Student: A phenylalanine stands out on one of the target's helices. What protein is this, and what do we start from?

Tutor: It is a protein containing a type II secretion system GspE N-terminal domain, from a Planctomycetota bacterium, paired with an 82-residue helical minibinder. Every structure here is computed, and every outcome is inferred from those models rather than measured.

Student: Then these are our sequences.

Target: MSEREFFGSVVVRKGYATSEEVMECLKVQRRARQLLNKKLPLGEIMVFQGILTSEQLREILEEMGVDEGEEGGRDSRWEDMILFGDMVLERGVVSSQQLLECIDEQWRRGGGGFLGDILKERGYLTEEQYREVLDLYEKSGTLTVVAFKDELRFRTDAVEEMQQEVEISSGVQFYSFPEKLRMGRYTITWYVRREGSFWGPFSAPFTLKGDTCIAPVVDGQGRGWVLYFGGERR

Starting binder: PTNLELRSILYLLILIVRNAMEETDNPELKAQLKEIGQQFRDLNREAYAQRHNPDYDNKPVAEATDDVAEKLAQVLIKVQAE

This is the structural model for those sequences.
């Protein structure tokens, strides 16, 4: 039996952040792992973001009786469950506050229990909603496409329903596919906007393995490249 | 983007730069990455200073971030081609 409150819940209870801001910081934590294979403490992210001062972080950790670095995200199971929670949130089935309540409950259980079961127990998911999200979650990988400045239109054969092109028209963005995808080798085809027109097509293979993060880019000589993040090049 | 979203993007870009500096032994690429990282940190500092100002327009910092990110993409191509 754990009596520890989730660090993010303490931050909200103290009025330092909204539930939405805590969920944004959890998203940053997950993306840092995808991009860099590094696990950043949640408190460090919140200090960098200006949600907490370093003194406030220290005071909260002391009050909670936890060591620096233990204030959120313990292992890959935690990150997987935050991904599940983010998928539920993005589908509009729960609010950020409802999700944070359930994350806190899972944390108090010492990481016991699946987040989806807690959401169901609280009545925030129906059985049908739970099964739908769980089915998507159990697919084997995720894909994030990073758009740098070049306005980007792309499609990929990783998703059969992606017969239409995705267009990213504003600056730097991280486009995450809403579904987990089968691992394997795929092709991305893209265009970049130059002077009011799209230039392309550019095409390159990529490998989807676990949480995959790529950036389709064009060099100064007009050649297309796929950049990989978060580990071994593929 | 909201001010928090912009600061989140800048933080992730700063981390990407630091990781790329660790991945290359090329001193010219390291120097370019160091300059790019400083530019992102300066932009983040401006966004951070305005984090509680509801009247602050984030667009100039976001556009400047996009310009620096284009430079980063070009350097990353060289780093990953090594």
């Amino acid at each position: 039996m754990s009596e520890r409150e989730f660090f993010g819940s303490v931050v909200v209870r103290k009025g330092y952040a909204t539930s939405e801001e805590v969920m944004e910081c959890l998203k940053v934590q997950r993306r840092a792992r995808q991009l860099l294979n590094k696990k950043l403490p949640l408190g460090e992210i919140m200090v960098f973001q200006g949600i907490l001062t370093s003194e406030q972080l220290r005071e909260i950790l002391e009050e909670m009786g936890v060591d620096e670095g233990e204030e959120g995200g313990r292992d890959s199971r935690w990150e997987d469950m935050i991904l599940f929670g983010d998928m539920v949130l993005e589908r509009g089935v729960v609010s950020s506050q409802q999700l944070l309540e359930c994350i806190d409950e899972q944390w108090r259980r010492g990481g016991g229990g699946f987040l989806g079961d807690i959401l169901k127990e609280r009545g925030y998911l129906t059985e049908e909603q739970y099964r739908e999200v769980l089915d998507l979650y159990e697919k084997s990988g995720t894909l994030t496409v990073v758009a740098f400045k070049d306005e980007l239109r792309f499609r990929t054969d990783a998703v059969e329903e992606m017969q239409q092109e995705v267009e990213i028209s504003s600056g730097v963005q991280f486009y995450s596919f809403p579904e987990k995808l089968r691992m394997g080798r795929y092709t991305i085809t893209w265009y970049v906007r130059r002077e009011g027109s799209f230039w392309g097509p550019f095409s390159a293979p990529f490998t989807l393995k676990g949480d995959t993060c790529i950036a389709p880019v064009v060099d100064g000589q007009g050649r297309g490249w796929v950049l990989y993040f978060g580990g071994e090049r593929r | 983007p909201t001010n928090l979203e912009l600061r989140s993007i800048l933080y992730l870009l700063i981390l990407i730069v630091r990781n790329a500096m660790e991945e290359t032994d090329n001193p010219e690429l390291k120097a370019q990455l160091k300059e790019i990282g400083q530019q992102f940190r300066d932009l983040n500092r401006e966004a951070y200073a305005q984090r509680h100002n509801p009247d602050y327009d984030n667009k100039p910092v976001a556009e400047a971030t996009d310009d620096v990110a284009e430079k980063l993409a070009q350097v990353l191509i060289k780093v990953q081609a090594e």

Tutor: That phenylalanine is target F48. Binder helices 1 and 2 meet the helical region around it, while helix 3 reaches target F148 and the strands bearing V217, W225 and L227. Edits always refer to the binder, and each design is compared with the incumbent, the best so far.

Student: What does L12V/I77P do?

Tutor: It is predicted to be damaging, and the binder has no reliable placement. L12 in helix 1 originally rests against target R31, A32, L35 and F174, and I77 in helix 3 against target V217, D219 and W225. Valine shortens the reach and proline disrupts helices, so either could be responsible.

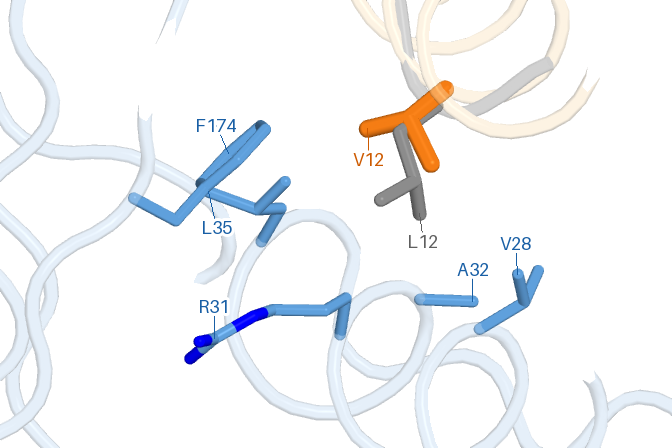
L12V near target R31, A32, L35 and F174, with the old side chain gray, the new one orange and target residues blue. Here and below, any dashes link polar atoms that lie close in one sampled model; a bond that most other predictions lack is treated as absent in the text.

Student: And N44R/Y48K, in helix 2?

Tutor: The pair is predicted to be tolerated, leaving the incumbent in place. R44 still lies against target F48 and adds a hydrogen bond to its backbone. Binder K48 keeps the tyrosine's contact with target G50 but loses Q49. Gain and loss may cancel.

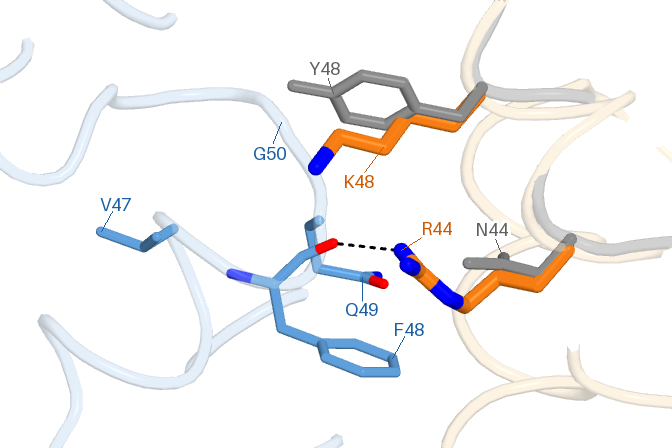
N44R/Y48K beside target F48, Q49 and G50.

Student: What about L15F/I77R?

Tutor: Severe damage is predicted, with no dependable pose. L15 normally touches target L36, where a ring may not fit. Arginine at 77 brings charge toward the nonpolar target V217 and W225, although D219 is nearby. The effects cannot be separated.

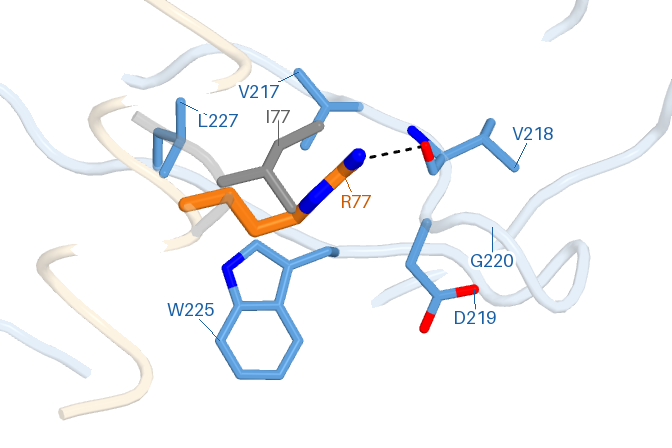
I77R near target V217, D219 and W225.

Student: How does E5R/N44R/I77Y fare?

Tutor: This is predicted to be advantageous and becomes the incumbent. Y77 lies against target D219 and W225, while binder A73 picks up V217. R44 again bonds to the backbone of target F48. E5 only grazed target E24, and R5 sits near the like-charged K27. Tyrosine's broad ring may suit the strand surface, but no edit is isolated.

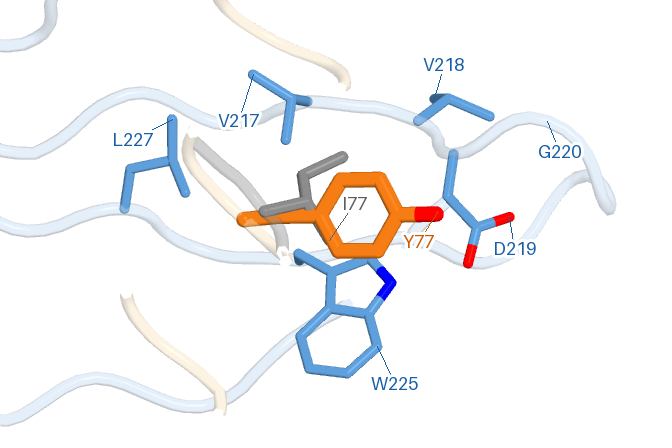
I77Y near target V217, D219 and W225.

Student: What follows from S8I/D67S?

Tutor: The prediction is heavily damaging, and no convincing complex forms. S8 hydrogen-bonds to target E24 and Q49, which isoleucine's side chain cannot do. Serine at 67 also gives up the salt bridge to target K149. Either polar loss could matter.

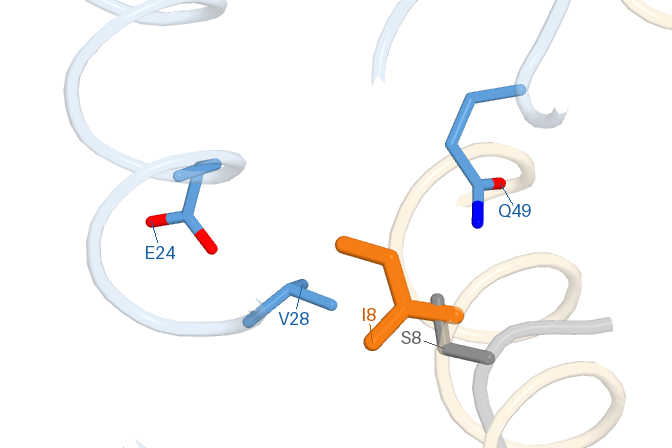
S8I beside target E24, V28 and Q49.

Student: And R7S/L12A?

Tutor: These are predicted to be very damaging, leaving the pose uncertain. R7 reaches the backbone of target Q49, and L12 covers target R31 and A32. Both replacements are much shorter, so helix 1 probably loses a hydrogen bond and nonpolar packing together.

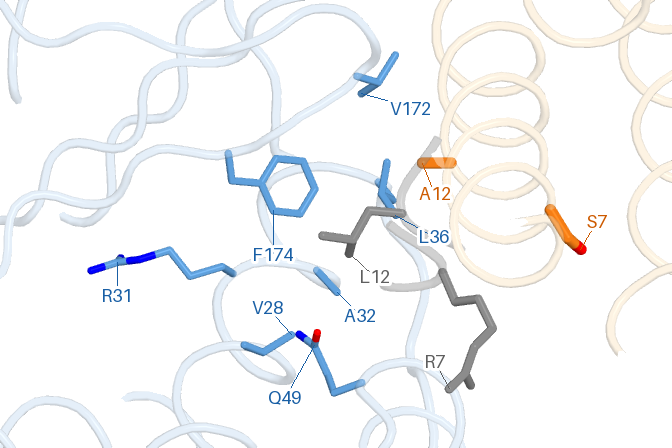
R7S/L12A near target R31, A32 and Q49.

Student: What happens with L12F/I16A?

Tutor: The models predict great damage and cannot place the binder with confidence. Phenylalanine may crowd target R31 and A32, where leucine fits, while alanine probably falls short of target L36, which I16 touches.

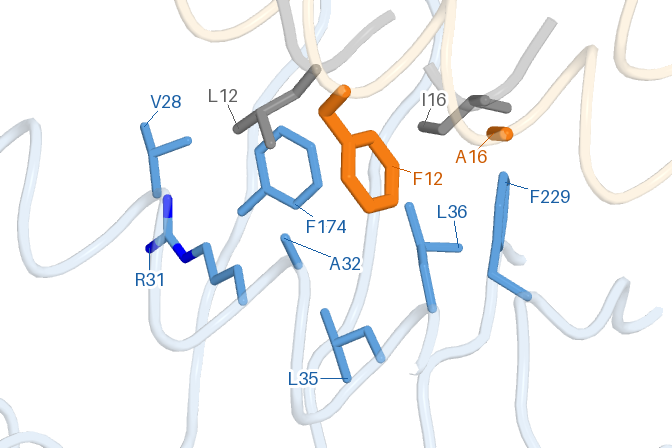
L12F/I16A near target R31, A32 and L36.

Student: How about Y77L/Q80W, in helix 3?

Tutor: It is predicted to be damaging. L77 has no lasting contact where tyrosine met target D219 and W225. W80 stays against target R234 but loses glutamine's contact with L227 and its bond to the Y228 backbone. Weaker coverage of the strands seems to outweigh a new salt bridge from binder R5 to target E24.

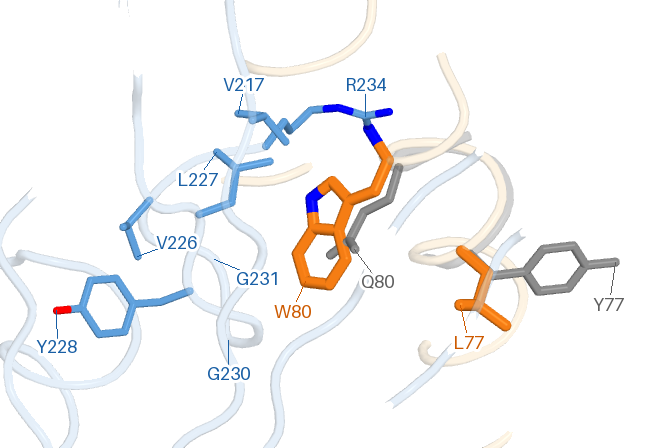
Y77L/Q80W near target V217, L227, Y228 and R234.

Student: What does L13K/R44F bring?

Tutor: It is predicted to be advantageous, so both edits carry forward. F44 trades arginine's hydrogen bond for a ring against target F48. K13 gives up leucine's packing on target F148 and V172, and only brushes E161 and M162. The binder shifts, and R5 forms salt bridges with target E24 and E161. The gain may owe as much to repositioning as to local chemistry.

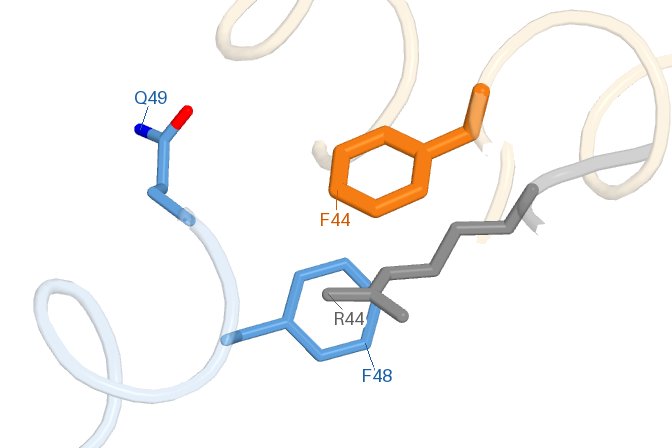
R44F beside target F48 and Q49.

Student: And D66A/Q80Y?

Tutor: The prediction is advantageous, making this the incumbent. Position 66 has no persistent contact before or after. Q80 hardly reaches target Q164, whereas Y80 rests on L227. The pose moves again: binder A73 and Y77 gain target F148, Y77 gains V217, and R5 leaves E161. An aromatic ring plausibly suits the nonpolar strand, though alanine may also help by stabilizing helix 3.

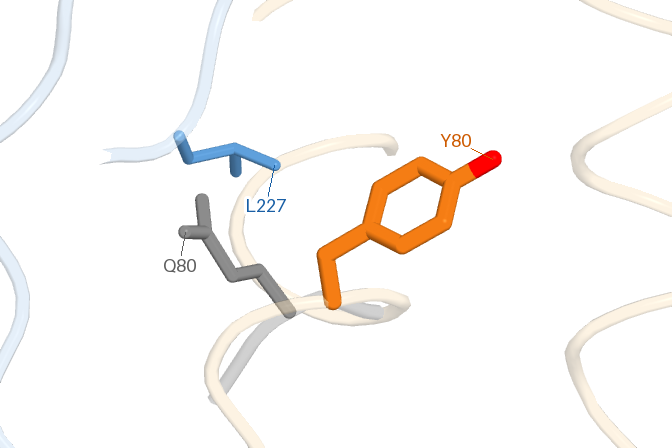
Q80Y beside target L227, with the old binder superimposed on the new pose.

Student: What about F44R/E70D?

Tutor: Little changes: the pair is predicted to be tolerated, and is not kept. R44 preserves the packing on target F48 and bonds to its backbone and to Q49, while binder S8 and Y48 lose some contact with Q49. The acid at 70 switches its salt bridge from target R234 to R233. These look like even trades.

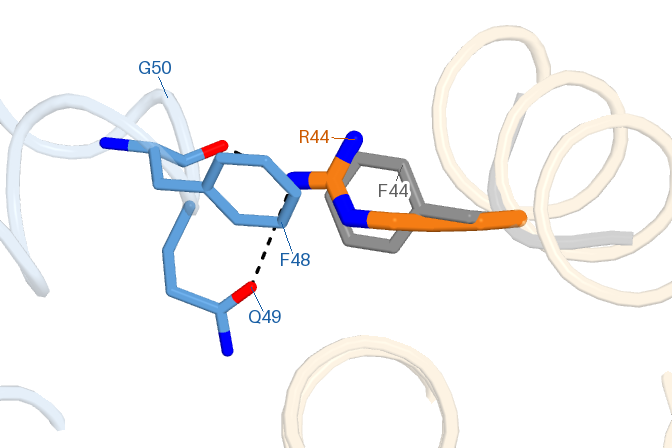
F44R beside target F48, Q49 and G50.

Student: How does N19Y/E22K turn out?

Tutor: It is predicted to be damaging. Y19 keeps asparagine's contact with target L36 and adds K38, while position 22 stays clear of the target. The contacts do not explain the decline, though added positive charge near target K38 might contribute.

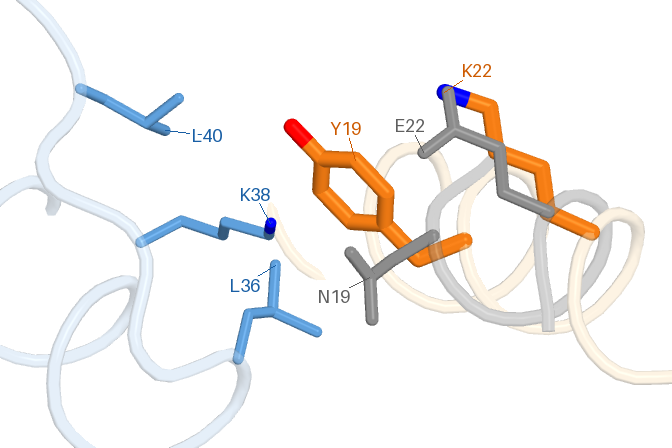
N19Y/E22K near target L36, K38 and L40.

Student: And L12M/F44E/Y77N?

Tutor: Together they are predicted to be strongly damaging. M12 retains target R31 but loses V28 and A32. Binder E44 leaves target F48 and just skims Q49. N77 keeps target F148 but loses K149 and V217. Packing thins along every binder helix, which probably explains the drop.

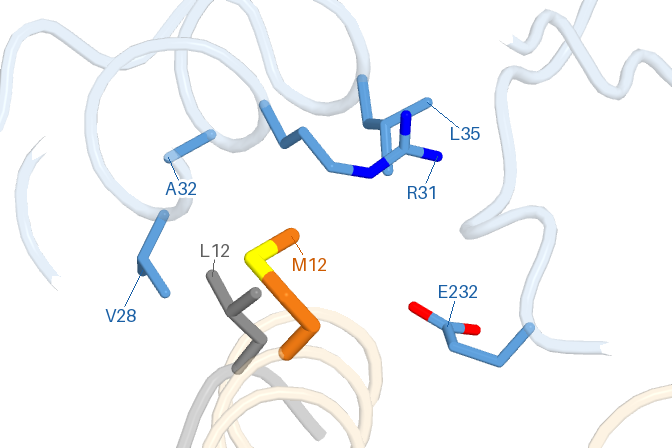
L12M near target V28, R31 and A32.

Student: What comes of Y11F/K13I?

Tutor: This is predicted to be highly damaging. F11 keeps tyrosine's contacts with target V28, I45 and F48 and adds L40. K13 only grazed target G230, and I13 has no stable partner. Elsewhere, binder R5 loses its bridge to target E24, S8 its backbone bond to Q49, and A81 its contact with V217. The missing hydroxyl or charge may alter the seating, but local packing offers no explanation.

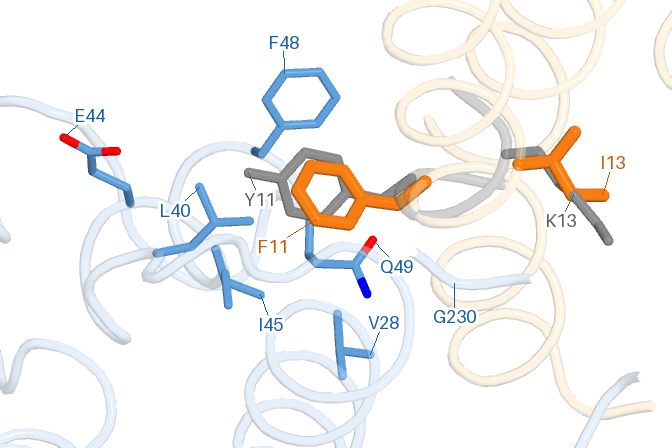
Y11F/K13I near target V28, L40, I45, F48 and G230.

Student: What about S8D/I14E?

Tutor: A sharply damaging result is predicted, without a trustworthy pose. Aspartate puts negative charge beside target E24, serine's hydrogen-bond partner. Glutamate puts charge where I14 lies against target F48. Both look like chemical mismatches.

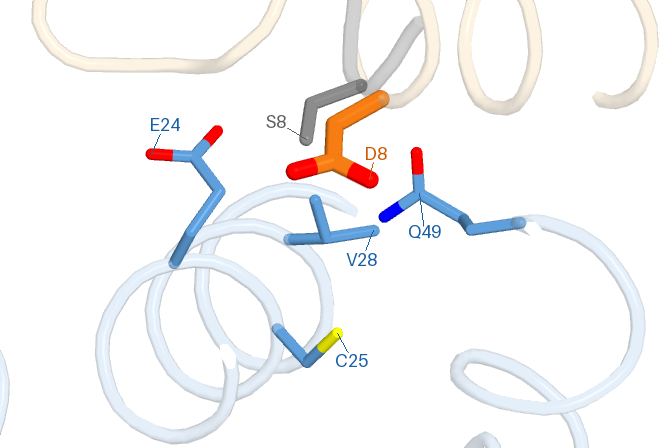
S8D near target E24 and Q49, with the variant superimposed on the earlier pose.

Student: And F44H/E70K?

Tutor: They are predicted to be tolerated, so the incumbent stays. H44 keeps a ring against target F48 and bonds to Q49. K70 loses the salt bridge to target R234, suggesting it is dispensable, although binder Y77 may compensate as it swaps target V217 for a hydrogen bond to D150.

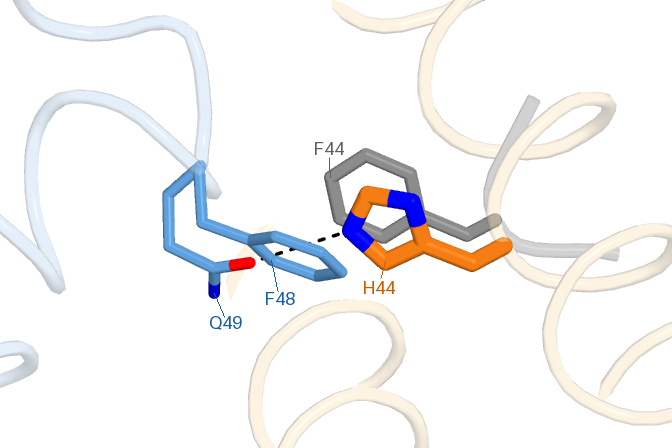
F44H beside target F48 and Q49.

Student: Which design is best overall?

Tutor: The one carrying E5R/L13K/N44F/D66A/I77Y/Q80Y. It is predicted to be far better than the start, with a confidently modelled interface.

Its sequence: PTNLRLRSILYLKILIVRNAMEETDNPELKAQLKEIGQQFRDLFREAYAQRHNPDYDNKPVAEATADVAEKLAQVLYKVYAE

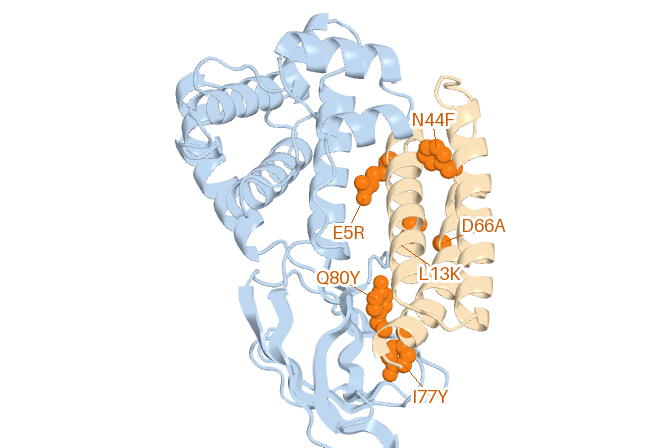
The final complex, with the target pale blue, the binder pale orange and side chains that differ from the start as orange spheres.

Student: So what does this target want from a binder?

Tutor: Edits come in groups, so single-position lessons are inferences. The predictions favor a helix 1 that combines polar anchoring with close packing. Binder R5 pairs with target E24, R7 reaches the Q49 backbone, and a small, neutral S8 bonds to E24 and Q49. Binder Y11 and I14 meet target F48, L12 fits V28, R31 and A32, and I16 covers L36. Every design replacing S8 or L12 is predicted to suffer.

Binder position 44 is more permissive: phenylalanine, arginine and histidine all keep contact with target F48. Position 70 accepts either charge. On helix 3, the predictions favor tyrosines at 77 and 80, covering target F148, V217 and L227.

They argue against acids facing target E24 or F48, shortening R7 or I16, and proline, arginine, leucine or asparagine at 77. They also favor leaving Y11/K13 and N19/E22 as they are, since extra contacts there accompany poorer predicted outcomes.